The binder, a nanobody, covers a patch of AMP nucleosidase from an Ignavibacteria bacterium where helices lie beside a strand, and where aromatic side chains sit among glutamates and lysines.

Target sequence: MNKIITIFGSSFPKPGKDEYEFACNLGKKLGKSGFDICNGGFYGTMEASAKGAAEAGISTIGVTIDSFGLKANKFIQTEIKCKNLFERISKLIELGDGYIILKGGTGTLLEFSAVWELANKKMIKKKPLVAYKDYWNDLVKLIDQRMILEKRDKGIVFLSDNIEEIVSYLKFCLEK

Starting nanobody sequence: EVQLVESGGGLVQAGGSLRLSCVASGITLGENIFAWYRQPPGNERDWVATIGEYFTVYADSVKGRFTVSRDNAKNTLYLQMNSLEPEDTATYYCWDYNNRIWGQGTLVTVSS

This is the structural model for those sequences.
């Protein structure tokens, strides 16, 4: 059974733009490395990563919300429909063996925070969490400083913006 | 005042070996995450290897030939490069993920 990487990110990026192309190349490299992909199933980085995965010949699971009135992008092979936002987030986390947080707004931040807290509480044991380096670095540093003050675990989030490094890190963590 | 200083670069024939050092000052290596990157002539900086407290990962192009290590007593990060090929020619940099600091780089030239 292939390990599943859940990718969170913005629906804003368009084909041909840097964020979209990064997500597409990431999906392709993950697929070529033997991972399956899970995401929110709609547009932007969700579409891009699913497109890259499809080019590598692997399956993508889309976890969608019916109330948005949107169709899953054409690269989704398996769609799981959820009733509301928190059910969708819960399913996205449950399906993932590891997580990548790309650039995004408050929706992406909510997902990031949920995964991070579950890892902090050891409720998702041995599941790696990667976040896009330059975008999330200052937030991660801020929160890690607070975690140190509270004598809790720091360094849960691995920061990277290099696709080969991200995929190599995930393989290291998940092939044990 | 955190500084990283690479050394050990030079000219080496294909098939040869070289060990690079990255000496940290103003910090202890400790549990920090460090990487080696390299910049081939006329190209962008590219990832080589990353070492953290509990993990070490390598780019496919160097896996099996390069080994990264750390010596906390000497506050030094190493890159052991074996079976060097002309495509390994580059300026090699160390990077500290925690302090977001690059070293100055050390040039490695692999002749055929």
């Amino acid at each position: 059974m292939n390990k599943i990487i859940t990718i969170f990110g913005s629906s804003f990026p368009k084909p041909g733009k840097d964020e979209y192309e990064f997500a597409c190349n990431l999906g392709k490299k993950l697929g070529k490395s033997g991972f399956d992909i899970c995401n929110g199933g709609f547009y932007g980085t969700m579409e891009a990563s699913a497109k890259g995965a499809a080019e590598a010949g692997i399956s993508t699971i889309g976890v969608t919300i019916d109330s948005f009135g949107l169709k899953a992008n054409k690269f989704i092979q398996t769609e799981i429909k959820c009733k509301n936002l928190f059910e969708r987030i819960s399913k996205l986390i449950e399906l993932g063996d590891g997580y990548i947080i790309l650039k995004g707004g408050t929706g992406t931040l909510l997902e990031f925070s949920a995964v991070w807290e579950l890892a902090n509480k050891k409720m998702i044991k041995k599941k790696p969490l990667v976040a896009y380096k330059d975008y999330w670095n200052d937030l991660v540093k801020l929160i890690d400083q607070r975690m140190i003050l509270e004598k809790r675990d720091k360094g849960i989030v691995f920061l990277s913006d290099n696709i080969e490094e991200i995929v190599s890190y995930l393989k290291f963590c998940l092939e044990k | 005042e955190v500084q990283l200083v690479e050394s050990g670069g030079g000219l080496v024939q294909a098939g040869g070996s070289l060990r690079l050092s990255c000496v940290a000052s103003g910090i202890t290596l400790g549990e920090n995450i460090f990487a080696w990157y390299r910049q081939p002539p006329g190209n962008e900086r590219d990832w080589v290897a990353t070492i953290g407290e509990y993990f070490t990962v390598y780019a496919d192009s160097v896996k099996g030939r390069f080994t990264v290590s750390r010596d906390n007593a000497k506050n030094t990060l190493y890159l052991q490069m074996n079976s060097l090929e002309p495509e390994d020619t580059a300026t090699y940099y160390c990077w500290d993920y925690n302090n977001r600091i690059w070293g100055q780089g050390t040039l490695v030239t692999v002749s055929s």

All structures and effects described here come from computation, and none from experiment. Numbering runs sequentially along each chain and follows no antibody scheme.

In the starting design, CDR2 residue F55 lies against target F158, Y169 and F172, with V57 nearby on target S168 and F172. Binder W47, T50 and Y97 hydrogen-bond to target E165, while binder E31 and R100 form salt bridges with target K154 and D138, respectively. Each mutant is made from, and compared with, the incumbent, the best design so far.

The first mutant carries V57T and Y58L in CDR2, and the modelled interaction gets much weaker. In the incumbent, V57 rests on target S168 and F172, while Y58 only grazes S168. The mutant cannot be placed reliably, so its contacts are unknown. Threonine swaps a valine methyl for a hydroxyl, which may suit the aromatic surface poorly, but either mutation could be responsible.

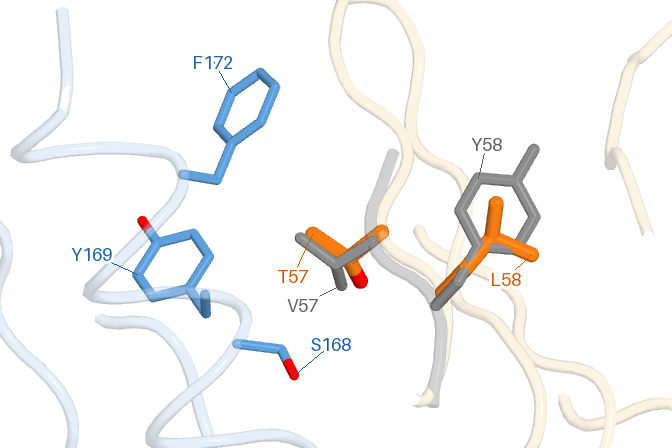
V57T and Y58L laid onto the incumbent's pose, with old side chains in gray, new ones in orange, and target S168, Y169 and F172 in blue. Dashes in these pictures mark polar contacts in a single prediction; a bond that most other predictions lack is treated as absent in the text.

Pairing F55Y in CDR2 with R100N in CDR3 leaves the modelled interaction about the same. Y55 covers target F158, Y169 and F172 as phenylalanine does, so the added hydroxyl seems tolerated here. N100 gives up the arginine's salt bridge to target D138 and its packing against N137, and binder I33 leaves target F158. These contacts do not explain why the losses cost so little. The incumbent stays.

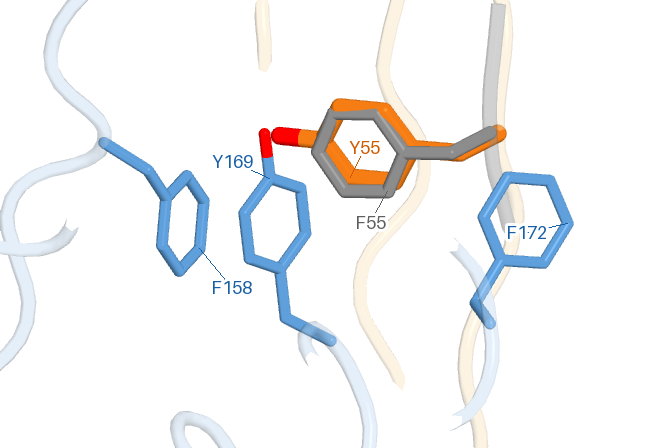
F55Y beside target F158, Y169 and F172.

With E31W in CDR1 and F55E, the predicted interaction weakens sharply. The first mutation removes the charge that pairs with target K154, and the second puts a carboxylate where a ring meets the target's aromatic cluster. No dependable pose emerges. Burying a charge among those rings is probably costly, though its share cannot be separated from that of E31W.

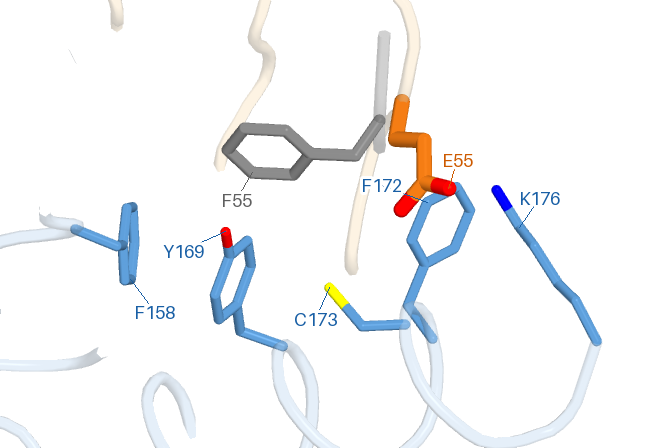
F55E overlaid on the incumbent's pose, with target F158, Y169, F172, C173 and K176.

The CDR2 mutant V57Q with A59I gives a far weaker modelled interaction. A longer, polar side chain replaces the valine on target S168 and F172, and a branched one replaces an alanine that just reaches target E164. The binder's position becomes uncertain, so lost hydrophobic packing and crowding are only possible explanations.

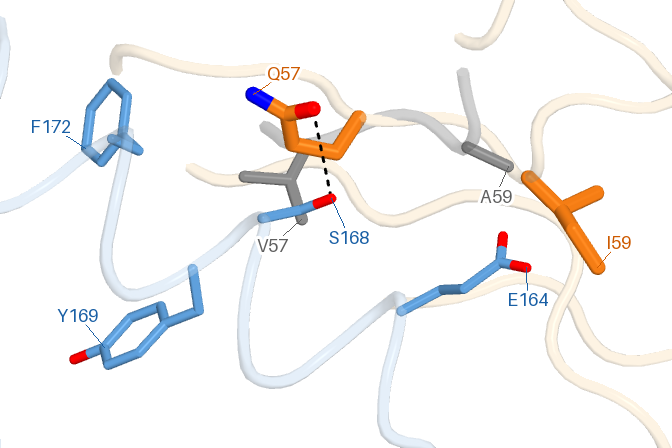
V57Q and A59I near target E164, S168, Y169 and F172.

T56E and A59F, also in CDR2, together weaken the modelled interaction. Position 56 only brushes target F172 before and after. F59 presses against target E164, but the backbone hydrogen bond between binder D60 and E164 disappears. The ring may disturb more than it adds, and another negative charge may be unwelcome too.

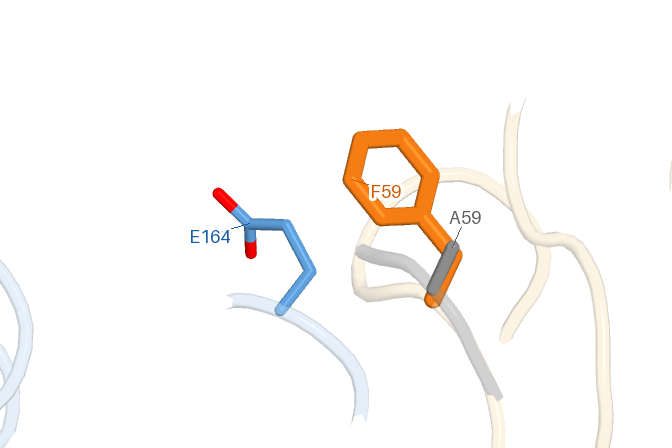
A59F next to target E164.

F55Y returns, now with Y58M, and the computed interaction is much weaker. The model settles on no trustworthy arrangement, so it is unclear whether ring 55 still meets the target's aromatics. Since F55Y is tolerated alongside R100N, suspicion falls on Y58M. Y58 hardly contacts the target, yet both mutants that replace it fare badly, which suggests that it supports the shape of CDR2.

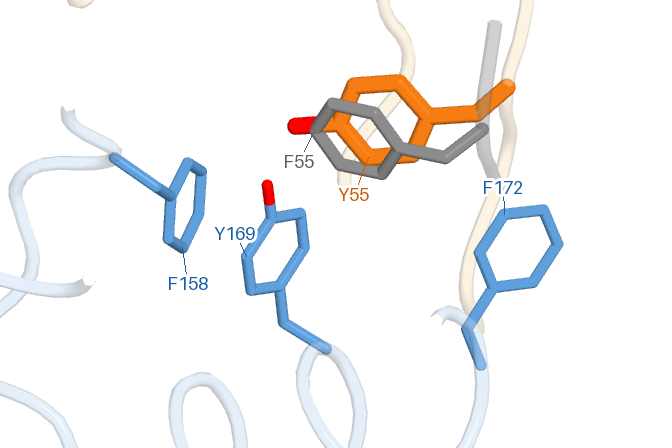
F55Y superimposed on the incumbent's pose, with target F158, Y169 and F172.

On its own, F55I makes the modelled interaction weaker. Isoleucine keeps contact with target Y169 and F172 but no longer reaches F158, and a new hydrogen bond from binder R100 to target N137 does not make up the difference. Hydrophobicity alone appears insufficient here: a broad ring spans the cluster better than a short, branched chain. The starting design remains the incumbent.

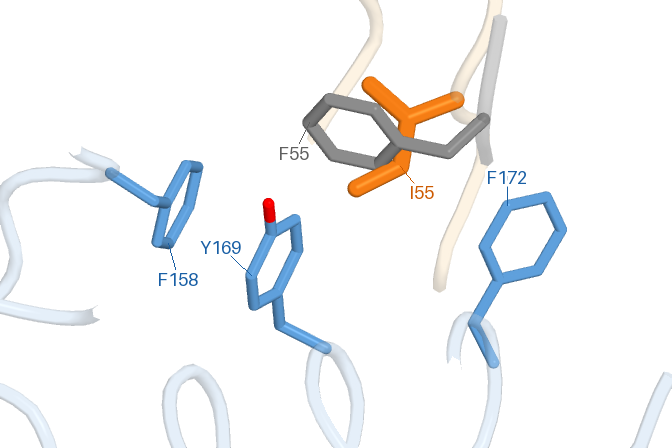
F55I among target F158, Y169 and F172.

Y97Q, in CDR3, makes the modelled interaction stronger. The tyrosine lies against target E165 and hydrogen-bonds to it, whereas the glutamine sits on target L159 and hydrogen-bonds to its backbone. An amide can both donate and accept hydrogen bonds, and the backbone of a strand is probably a steadier partner than a glutamate already shared with other binder residues. This mutant becomes the incumbent.

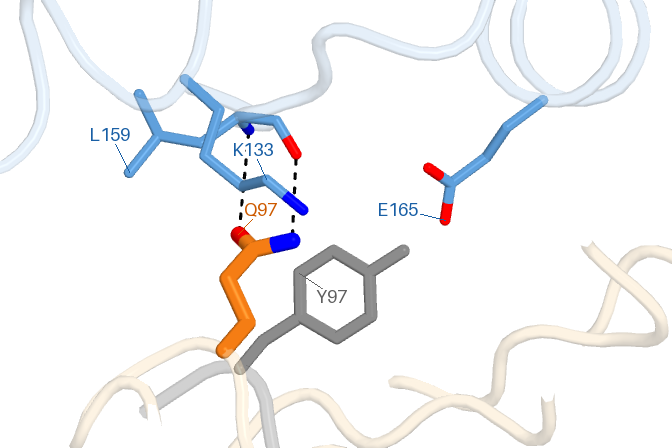
Y97Q with target K133, L159 and E165.

Combining V57T with Q97L leaves the predicted interaction far weaker. Leucine's side chain cannot make the hydrogen bond that Q97 forms with the backbone of target L159, and threonine again brings polarity to the position facing target F172. With no reliable pose, the two effects cannot be told apart. The incumbent keeps V57 and Q97.

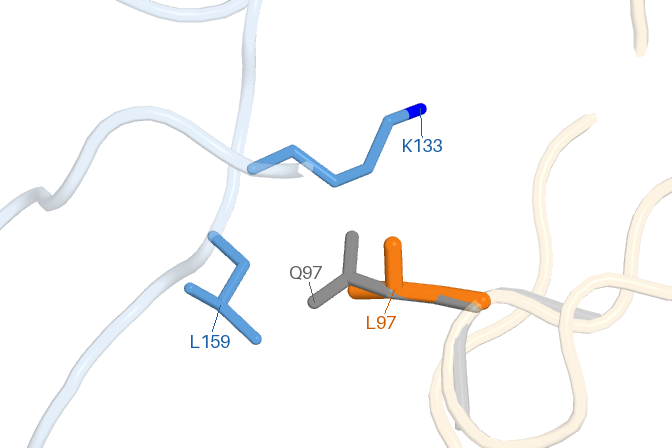
Q97L placed on the incumbent's pose, near target K133 and L159.

After G52H in CDR2, the modelled interaction weakens. Glycine has no lasting contact with the target, and histidine merely skims F172. Meanwhile, binder W47 loses its packing against target S168, and V57 its packing against F172. The added bulk seems to ease these neighbours away from the helix.

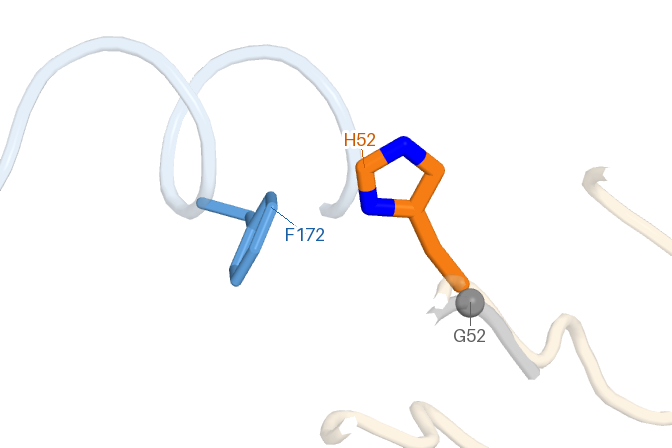
G52H near target F172, with the old binder laid onto the new pose.

The single mutation V57Y yields a weaker computed interaction. Tyrosine still lies on target S168 and F172, but the binder shifts. Binder F55 comes off target F158 and Y169, and W47 comes off S168. New contacts form, from binder W47 to target E165, D60 to E164 and Q97 to F158, without repaying the loss. A ring at 57 is apparently too large to leave F55 seated.

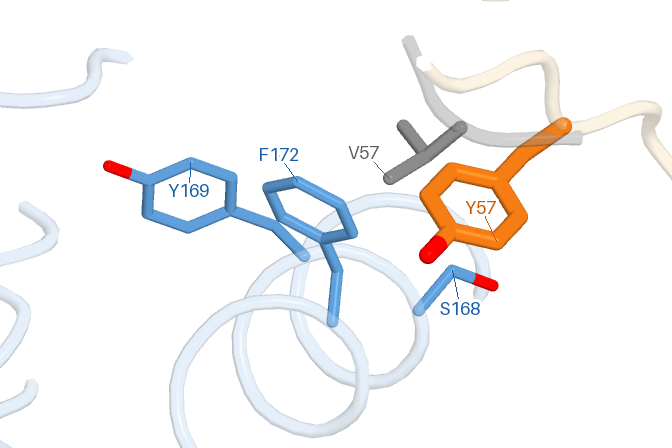
V57Y against target S168, Y169 and F172.

R100K leaves the modelled interaction essentially unchanged. Lysine keeps the packing against target N137 and also lies against K141, but lacks the arginine's salt bridge to D138. Elsewhere, hydrogen bonds appear from binder Y37 to target K133 and from W47 to E165. The salt bridge may be worth little, or these gains may offset its loss. The mutation is not carried forward.

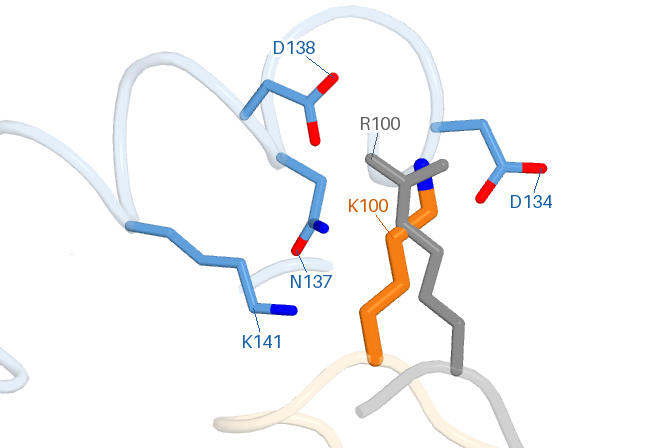
R100K beside target D134, N137, D138 and K141.

With T50G in CDR2, the modelled interaction gets much weaker. In the incumbent, threonine rests against target F158 and hydrogen-bonds to E165, and glycine does neither. Binder Y37 and W47 again gain their hydrogen bonds, but cannot compensate. Threonine's methyl and hydroxyl seem well matched to a spot where an aromatic ring adjoins a carboxylate, and glycine may also loosen the binder's backbone.

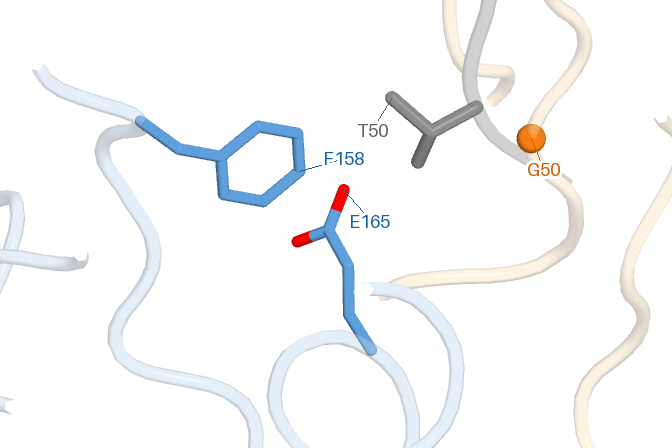
T50G with target F158 and E165.

F34L in CDR1 and V57I together strengthen the predicted interaction. Position 34 has no consistent target contact in either form. I57 keeps target S168 and F172 and extends to Y169, and the Y37 and W47 hydrogen bonds appear here too. One extra carbon plausibly fills space that valine leaves open, without the bulk of tyrosine, although an indirect contribution from L34 cannot be excluded. Both mutations pass into the new incumbent.

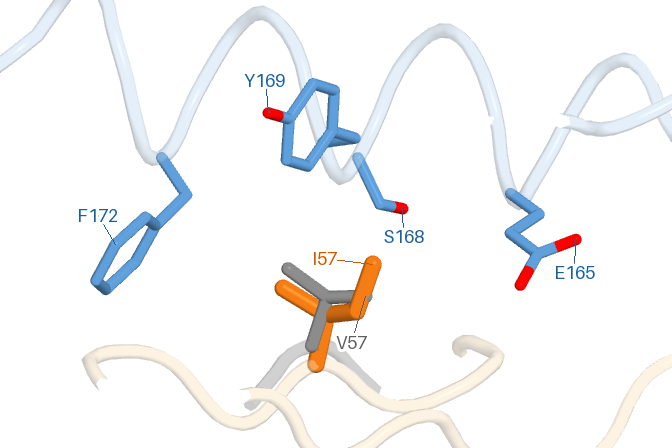
V57I against target E165, S168, Y169 and F172.

For the CDR3 mutant N98S with R100N, the modelled interaction is stronger. N98, whose backbone hydrogen bond to target K141 is present at the start, has no stable contact in the incumbent, and S98 only grazes that lysine. R100 lies across target N137, D138 and K141, pairing with D138 but holding its positive charge close to K141. N100 keeps just the packing against N137.

Relief of that repulsion may outweigh the lost salt bridge. However, R100N brings no gain in its earlier pairing with F55Y, so S98 or the changed background may matter. This mutant takes over as the incumbent.

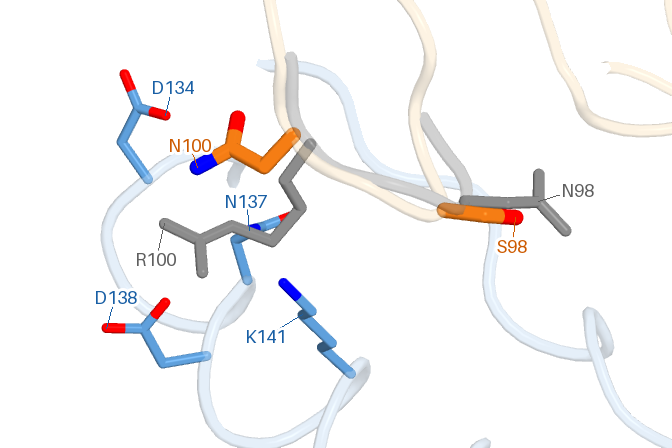
R100N and N98S near target D134, N137, D138 and K141.

Y54F in CDR2 with N99S in CDR3 makes no appreciable difference to the modelled interaction. Before and after, position 54 only brushes target F172, and position 99 target K141. Both seem too peripheral for such modest changes to count, and the incumbent is retained.

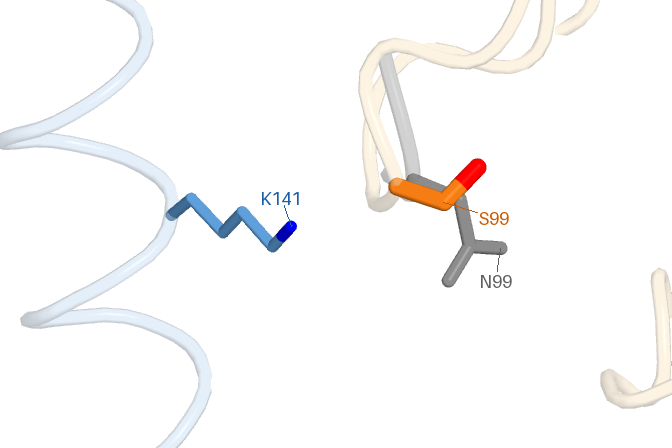
N99S beside target K141.

The best design overall carries F34L, V57I, Y97Q, N98S and R100N. Its modelled interaction is far stronger than that of the starting design, and its interface is predicted with confidence.

Final sequence: EVQLVESGGGLVQAGGSLRLSCVASGITLGENILAWYRQPPGNERDWVATIGEYFTIYADSVKGRFTVSRDNAKNTLYLQMNSLEPEDTATYYCWDQSNNIWGQGTLVTVSS

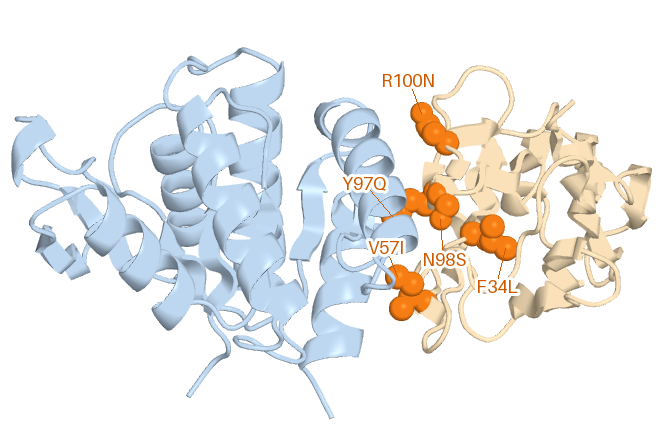
The whole final complex, with the target in pale blue, the binder in pale orange, and side chains that differ from the start as orange spheres.

The predictions favor a binder that covers the target's aromatic cluster of F158, Y169 and F172 with closely fitted side chains. That means an aromatic ring at binder position 55 and a medium-sized, branched hydrophobic residue at 57, with isoleucine in the best design and I33 adding cover on target F158.

Around this core, the favored polar residues are mostly neutral. Binder T50 serves both target F158 and E165, and Q97 hydrogen-bonds to the backbone of target V157 and L159 in the final model. Framework Y37 and W47 also hydrogen-bond to E165, while D46 and D60 engage target N162 and E164, though no mutant tests these positions. Near target K141, small uncharged residues at binder 98 and 100 are favored as a pair, and the salt bridge to D138 appears dispensable.

The predictions disfavor removing the side chain at binder 50, adding bulk at 52, giving up the ring at 55 or introducing one at 57. Polar residues at 57, larger ones at 59, leucine at 97 and replacement of Y58 also look best avoided, though that evidence comes only from paired mutations.